Target, small ribosomal subunit protein bS20 from Gammaproteobacteria: MANTKQAKKRVRQAEKSRQHNASYRSMMRTYIKRVVTAIEAGKATEADTAYQVALPIIDRMATRGFIHKNKAARHKSRLLARIRKLSPAESEASAA

Starting minibinder: SEETERLYAEYHEAMGRFFRYFDIIAELLGRDEARAIMREAYLAVFPEDAGDDDDDEEGEVTEAELLRFPQGMARVLPELERIIERLRAQ

The predicted pose of the binder on its target:
Amino acid sequence: MANTKQAKKRVRQAEKSRQHNASYRSMMRTYIKRVVTAIEAGKATEADTAYQVALPIIDRMATRGFIHKNKAARHKSRLLARIRKLSPAESEASAA
Amino acid sequence: SEETERLYAEYHEAMGRFFRYFDIIAELLGRDEARAIMREAYLAVFPEDAGDDDDDEEGEVTEAELLRFPQGMARVLPELERIIERLRAQ
């Protein structure tokens, strides 16, 4: 009976819906990893540029309710702290 | 790296459309229903994003991941467009 295949598909979808989370990890990781890649390469200007691109995306995801605001805040805070570790060294070099 | 930048640009453009389609559906049906619609359309293409995400690790984005994202969004967005068309036709 064709309904058996449809019933199995519905059960799998219901289980995903019962978890009620779509992490949107693939979307978020793309923007976050771009910043992290620049940080790991020591490219402070590129990291800041990528961060400025990622910020409005992270905010839009949170304000539209796609991700929890605590998760958005954690991503932004963690990335900013890592960028600042690069920036203070460059700021001192620039001031010299 | 040139192919990587092209893939980032394609995905970024797709993200803008994703937000615009959410805003349109939310105006027609309200935010709660719009989020459910967006989630269903997204998860149909990206089932790996279903459920909880406790990933505190930051790995590199592979070229395969970057290629998959624009291709997947090219499937998500037309589904959302069809939904919007139906809603506007009542």
């Amino acid at each position: 009976m064709a309904n058996t295949k449809q019933a199995k598909k519905r059960v799998r979808q219901a289980e995903k819906s019962r978890q009620h989370n779509a992490s949107y990890r693939s979307m978020m990781r793309t923007y976050i990893k771009r910043v992290v890649t620049a940080i790991e390469a020591g490219k402070a200007t590129e990291a800041d540029t990528a961060y400025q691109v990622a910020l409005p995306i992270i905010d839009r995801m949170a304000t539209r309710g796609f991700i929890h605001k605590n998760k958005a805040a954690r991503h932004k805070s963690r990335l900013l702290a890592r960028i600042r570790k690069l920036s203070p060294a460059e700021s001192e070099a620039s001031a010299a | 790296s040139e192919e990587t930048e092209r893939l980032y640009a394609e995905y970024h453009e797709a993200m803008g459309r994703f937000f615009r389609y959410f805003d349109i559906i939310a105006e027609l049906l309200g935010r709660d229903e719009a989020r459910a619609i967006m989630r269903e359309a997204y998860l149909a293409v990206f089932p790996e994003d279903a459920g909880d995400d406790d990933d505190d690790e930051e790995g590199e984005v592979t070229e395969a991941e970057l290629l998959r994202f624009p291709q997947g969004m090219a499937r998500v967005l037309p589904e959302l467009e069809r939904i919007i068309e139906r809603l506007r036709a009542q």

All structures and binding outcomes here are computed predictions, and none is measured.

## Step 1: Glu58→Asp

Glu58, in the binder's long loop, only grazes the target's Lys33 and Arg78. With Glu58→Asp, the binder is predicted to hold the target about as firmly, and the starting design stays. Asp58 just brushes the target's Arg82. Shortening a peripheral side chain while keeping its charge probably changes little.

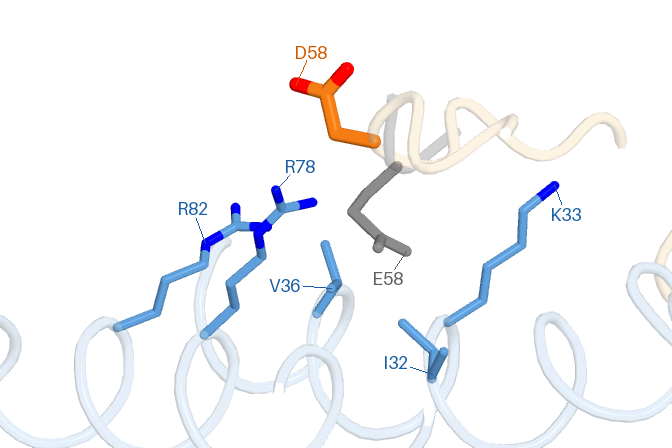
Glu58→Asp, with the old side chain gray, the new one orange and target residues, including Lys33, Arg78 and Arg82, blue. Throughout, dashed lines are the polar contacts of just the one model drawn; a bond that most other predictions lack is treated as absent in the text.

## Step 2: Tyr8→Arg and Asp56→Ser

The binder's Tyr8, in helix 1, rests against the target's Thr30 and Arg34, while Asp56 in the loop forms salt bridges with target Arg74 and Arg78. Following both mutations, the modelled complex is far less stable, and they are dropped. No reliable binding arrangement emerges. Losing the ring or making the binder more positive against a basic target could each be responsible.

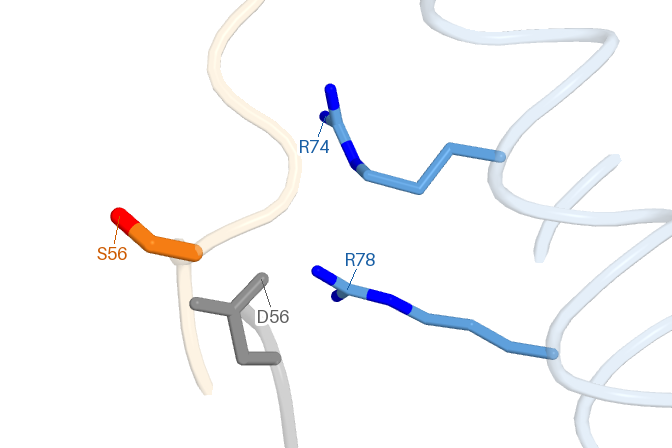
Asp56→Ser with target Arg74 and Arg78.

## Step 3: Phe18→Met and Phe22→Leu

Both binder rings in helix 1 touch the target's Phe66, with Phe18 also meeting Met27 and Phe22 meeting Arg64. My guess from the prediction is that the pair of mutations greatly weakens binding, so neither is kept. Met18 retains only target Met27, and Leu22 only Phe66. Hydrophobicity alone may not replace broad aromatic faces here, though the two effects cannot be separated.

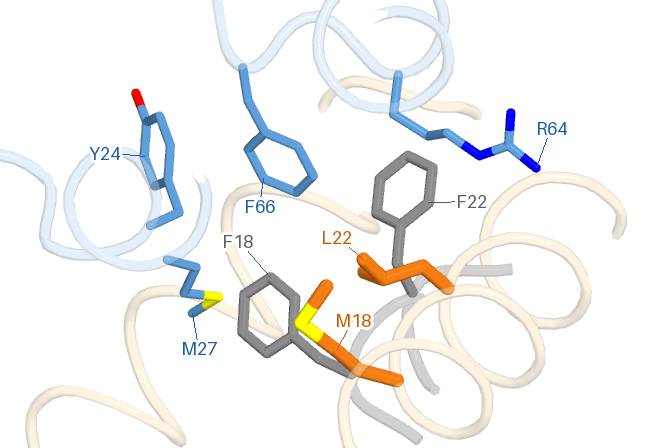
Phe18→Met and Phe22→Leu with target Met27, Arg64 and Phe66.

## Step 4: Asp55→Glu and Glu57→Tyr

In the binder's loop, Asp55 skims the target's Arg25 and Arg74, and Glu57 has no lasting contact. For this double variant, predicted binding improves, making it the best design so far. Glu55 lies against target Arg25, and Tyr57 against Arg25, Ile32 and His75. Longer reach and a new ring plausibly give the loop a firmer seat, but neither mutation can take the credit alone.

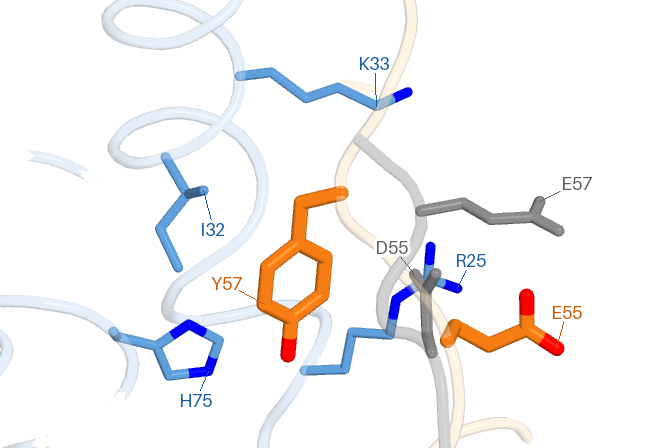
Asp55→Glu and Glu57→Tyr with target Arg25, Ile32 and His75, the old binder overlaid on the new pose.

## Step 5: Phe18→Tyr

Phe18, in the binder's helix 1, now nestles among the target's Tyr24, Met27 and Phe66. With Phe18→Tyr, the binder is expected to hold the target less firmly, and Phe stays. Tyr18 hydrogen-bonds to target Ser23 and keeps Met27, but leaves both aromatic partners. The hydroxyl seems to draw the ring away from packing that is worth more than the new bond.

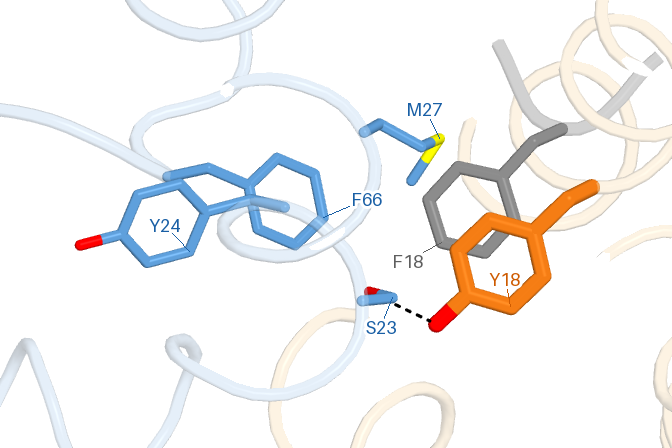
Phe18→Tyr with target Ser23, Tyr24, Met27 and Phe66.

## Step 6: Glu5→Gln and Gly59→Lys

The binder's Glu5, in helix 1, forms a salt bridge with target Arg34, and Gly59 in the loop lies loosely by target Lys33 and Thr37. Following these mutations, the complex is predicted to be less stable, and both are discarded. Gln5 has no persistent partner, while Lys59 merely grazes target Arg29 and Lys33. Both shift the binder's charge toward positive, which probably suits this basic surface poorly.

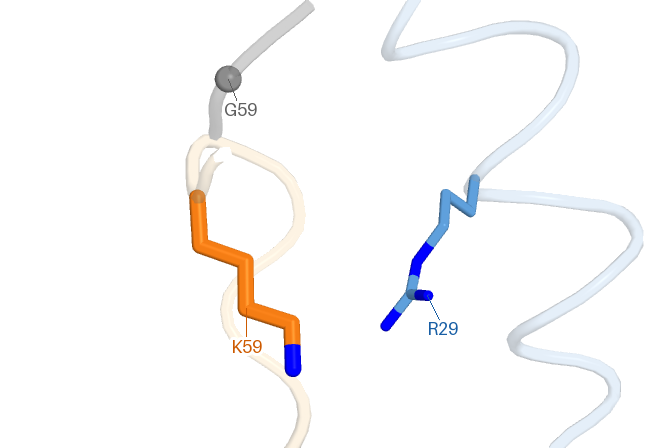
Gly59→Lys near target Arg29, the old binder overlaid on the new pose.

## Step 7: Val61→Gln

Val61, in the binder's loop, leans on the target's Thr30 and Lys33. Going by the model, my guess is that Val61→Gln leaves binding roughly unchanged, and it is not adopted. Gln61 keeps both contacts and adds a hydrogen bond to target Thr30. Such a bond may gain little because it replaces bonds to water.

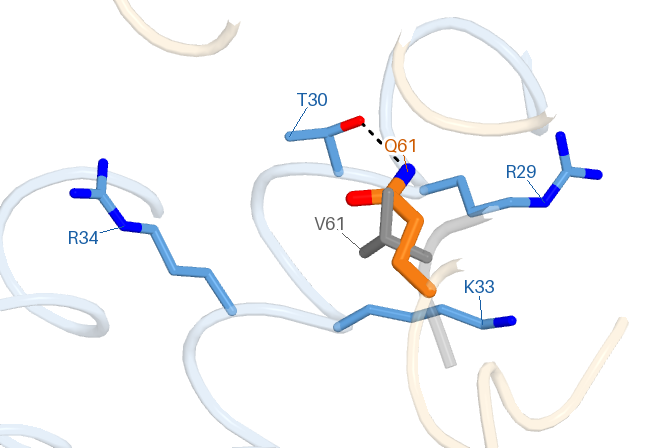
Val61→Gln with target Thr30 and Lys33.

## Step 8: Tyr42→Thr and Gly51→Thr

Tyr42, in the binder's helix 2, covers the target's Tyr24 and Met27, while Gly51 in the loop makes backbone hydrogen bonds with target Asn21 and Ser23. For this variant, computed binding deteriorates sharply, and both mutations are set aside. The binder shifts: Thr42 hydrogen-bonds to target Ser23, and Thr51 loses the backbone pairing. Thr may be too short at 42, too constraining at 51, or both.

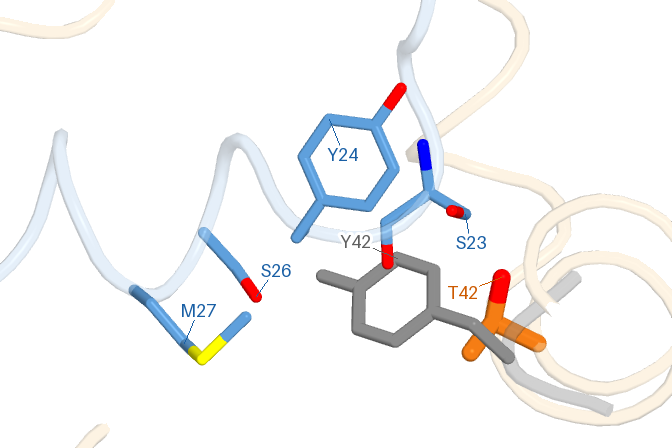
Tyr42→Thr with target Ser23, Tyr24 and Met27.

## Step 9: Tyr8→Ala

In the best design so far, helix 1 lays Tyr8 across the target's Thr30, Tyr31 and Arg34. With Tyr8→Ala, the binder's predicted hold is far weaker, and Tyr stays. The model finds no dependable placement, so there are no new contacts to read. This single mutation suggests that the ring is an anchor a methyl group cannot replace.

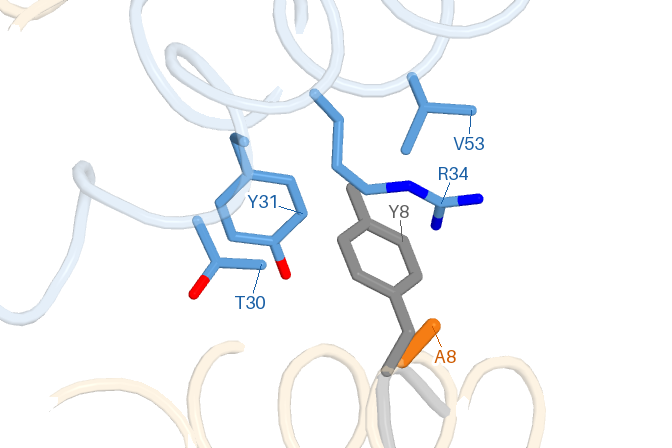
Tyr8→Ala overlaid on the earlier pose, with target Thr30, Tyr31 and Arg34.

## Step 10: Tyr8→Gln

The same binder tyrosine, touching target Thr30, Tyr31 and Arg34, now gives way to a longer, polar side chain than Ala. Following Tyr8→Gln, the modelled complex is much less stable, and the mutation is rejected. Again the binder's position is unresolved. Taken with Ala and the Arg tried in step 2, this points to a need for a flat aromatic surface.

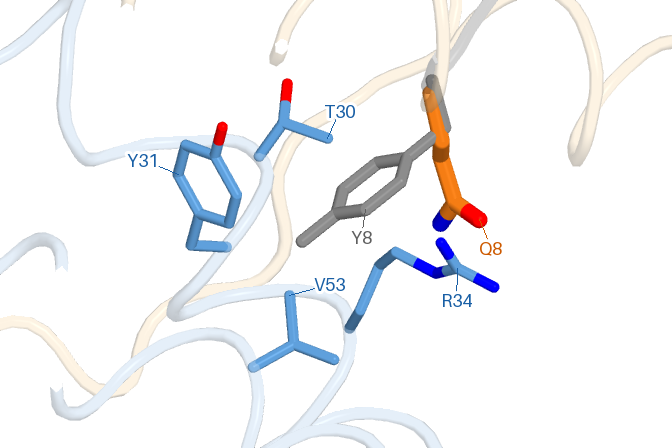
Tyr8→Gln overlaid on the earlier pose, with target Thr30, Tyr31 and Arg34.

## Step 11: Gly51→Glu and Tyr57→Asp

In the binder's loop, Gly51 pairs with the backbone of target Asn21 and Ser23, and Tyr57 sits against target Arg25, Ile32 and His75. My guess from the prediction is that these mutations weaken binding, so neither goes forward. Glu51 loses the backbone bonds, and Asp57 trades the ring's contacts for a salt bridge with target Arg29. Extra negative charge apparently cannot make up for the combined losses.

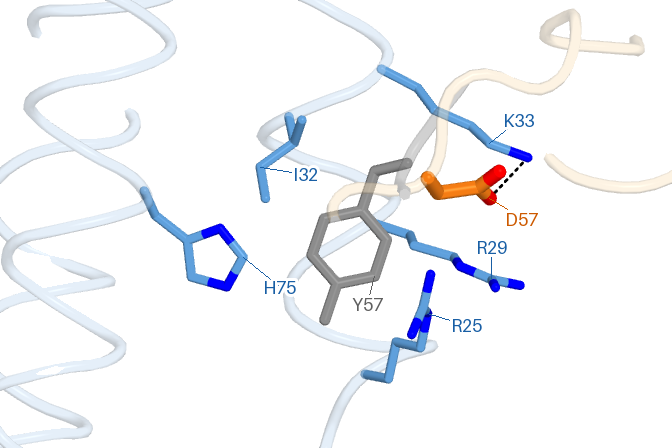
Tyr57→Asp with target Arg25, Arg29, Ile32 and His75.

## Step 12: Met15→Ala

Met15, midway along the binder's helix 1, presses against the target's Met27, Tyr31 and Ile57. For the Met15→Ala variant, predicted binding improves, and it becomes the best design so far. Ala15 only lightly touches target Met27 and Tyr31. Elsewhere, binder Arg35 gains contact with target Phe66, and binder Glu55 hydrogen-bonds to target His75. The local contacts do not explain the gain, though a small, helix-favoring residue might relieve crowding.

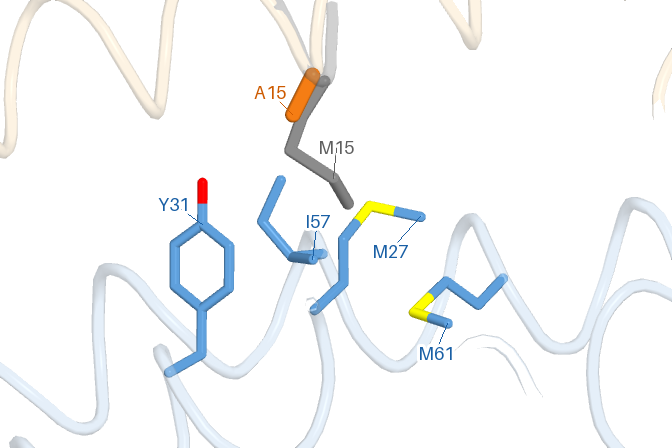
Met15→Ala with target Met27, Tyr31 and Ile57.

## Step 13: Ala50→Arg

Ala50, in the binder's loop, hardly reaches the target's Asn21. With Ala50→Arg, the binder is expected to hold the target about as firmly, so Ala remains. Arg50 lies along target Gln19 and hydrogen-bonds to its backbone. This position is probably exposed enough to accept a positive charge, with little to gain from the added contact.

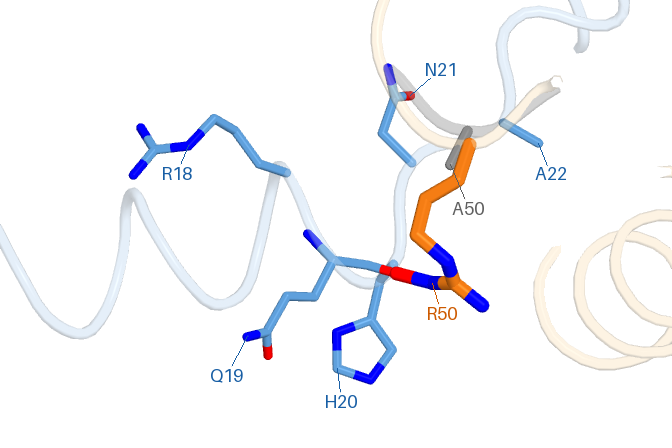
Ala50→Arg with target Gln19 and Asn21.

## Step 14: Tyr11→Glu and Gly59→Asp

The binder's Tyr11, in helix 1, touches target Thr30 and Tyr31 and hydrogen-bonds to Thr30 and the Ser26 backbone. Binder Gly59, in the loop, skirts target Lys33 and Thr37. Following both mutations, the computed complex is about equally stable, and the best design so far stands. Glu11 keeps the Thr30 bond and Tyr31 contact, while Asp59 forms a salt bridge with Lys33. Both may be neutral, or a gain may mask a loss.

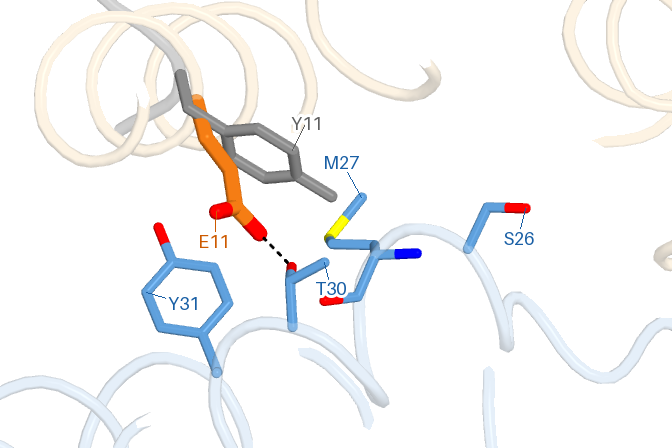
Tyr11→Glu with target Ser26, Thr30 and Tyr31.

## Step 15: Phe19→Thr and Glu65→Asp

Phe19, in the binder's helix 1, fits among the target's Ile57, Arg60, Met61, Arg64 and Phe66. Glu65, in its helix 3, forms a salt bridge with target Lys33. From the model, my guess is that these mutations severely weaken binding, and they are dropped. The binder moves, leaving Thr19 against target Tyr24 and Asp65 without a regular partner. Emptying the hydrophobic pocket seems the larger cost, but the lost salt bridge may contribute.

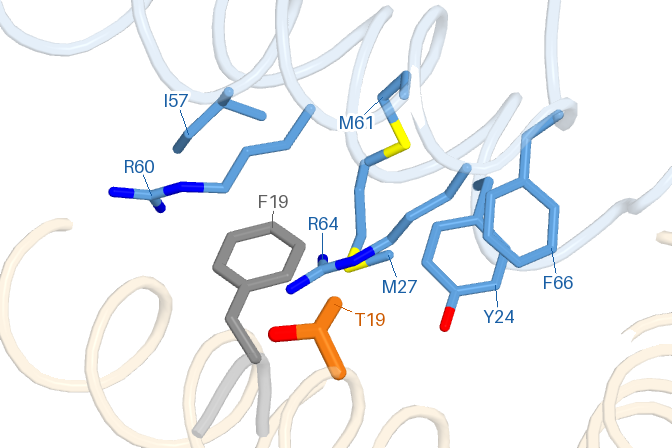
Phe19→Thr with target Tyr24, Ile57, Arg60, Met61, Arg64 and Phe66.

## Step 16: Asp49→Asn

Asp49, in the binder's loop, lies against target Tyr24 and Ser26 and hydrogen-bonds to Ser23, the backbone of Arg25 and Ser26, and the Ser26 side chain. For the Asp49→Asn variant, predicted binding deteriorates greatly, so Asp stays. Asn49 only brushes target Ala22 and Ser26. The carboxylate probably caps the start of a target helix, accepting bonds from its free backbone NH groups, a job that a neutral amide of similar size does less well.

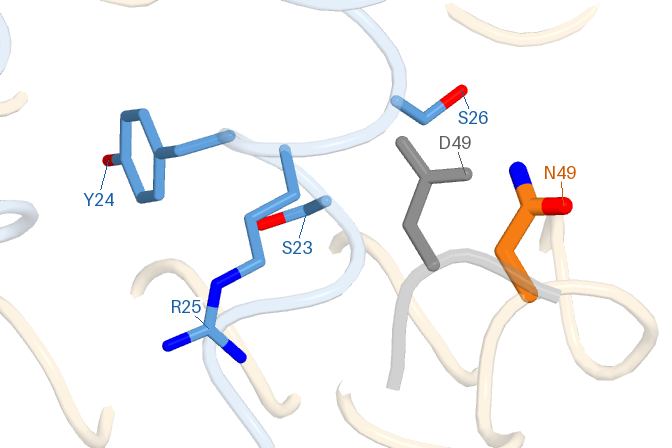
Asp49→Asn with target Ser23, Tyr24, Arg25 and Ser26.

## Step 17: Phe69→Leu

Phe69, in the binder's helix 3, rests on the target's Met27. With Phe69→Leu, the modelled hold on the target is about the same, and the mutation is not carried forward. Leu69 still meets Met27, so this contact appears to need only a nonpolar side chain of reasonable size.

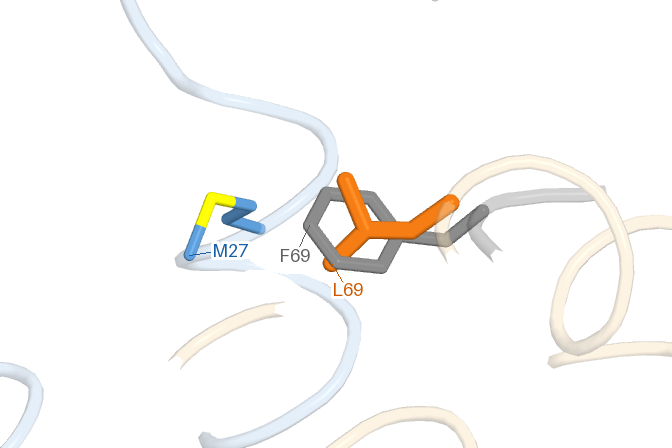
Phe69→Leu with target Met27.

## Step 18: Ala15→Lys

Ala15, in the binder's helix 1, makes slight contact with the target's Met27 and Tyr31. Following Ala15→Lys, the complex is predicted to be far less stable, and Ala is retained. No trustworthy arrangement is found. Lys would likely force a long, charged side chain into a tight hydrophobic space, consistent with Met fitting there and Ala faring better.

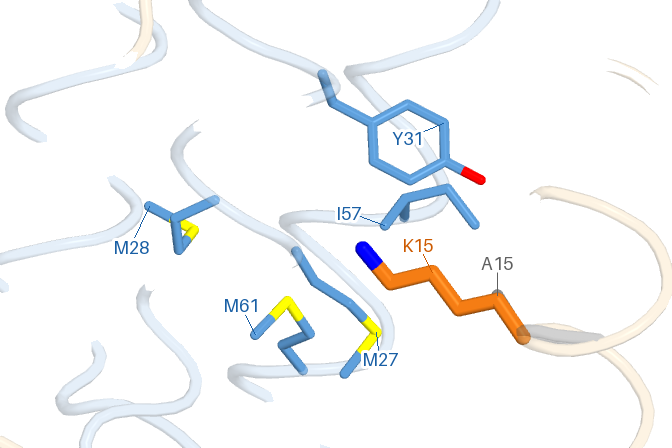
Ala15→Lys overlaid on the earlier pose, with target Met27, Tyr31, Ile57 and Met61.

## What the predictions favor

The overall best design comes from step 12 and carries Met15→Ala, Asp55→Glu and Glu57→Tyr. Its interface is confidently modelled, and it is predicted to bind better than the start.

Final sequence: SEETERLYAEYHEAAGRFFRYFDIIAELLGRDEARAIMREAYLAVFPEDAGDDDEDYEGEVTEAELLRFPQGMARVLPELERIIERLRAQ

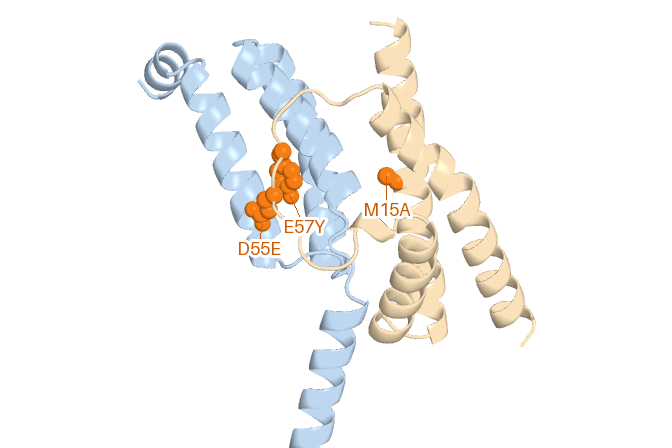
The final complex, with the target pale blue, the binder pale orange and side chains that differ from the start as orange spheres.

On the binder's helix 1, the predictions favor Tyr8 by target Arg34, Phe18 against target Tyr24 and Phe66, and small Ala15 between them. Phe19 and Phe22 around target Phe66, and Tyr42 against target Tyr24, also look worth keeping, although each was changed only alongside another residue.

In the binder's loop, they favor the Asp49 carboxylate at target Ser23 to Ser26. Paired mutations also support Gly51 for backbone pairing, and Glu55 with Tyr57 near target His75. Acidic residues at binder positions 5, 56 and 65 plausibly complement the target's Arg and Lys residues. Binder positions 50, 58, 61 and 69 tolerate the replacements tried.

The predictions argue against removing the ring at binder position 8, placing Lys at 15, adding a hydroxyl at 18 or neutralizing 49. They also caution against giving up aromatic packing or backbone pairing for a new hydrogen bond or salt bridge.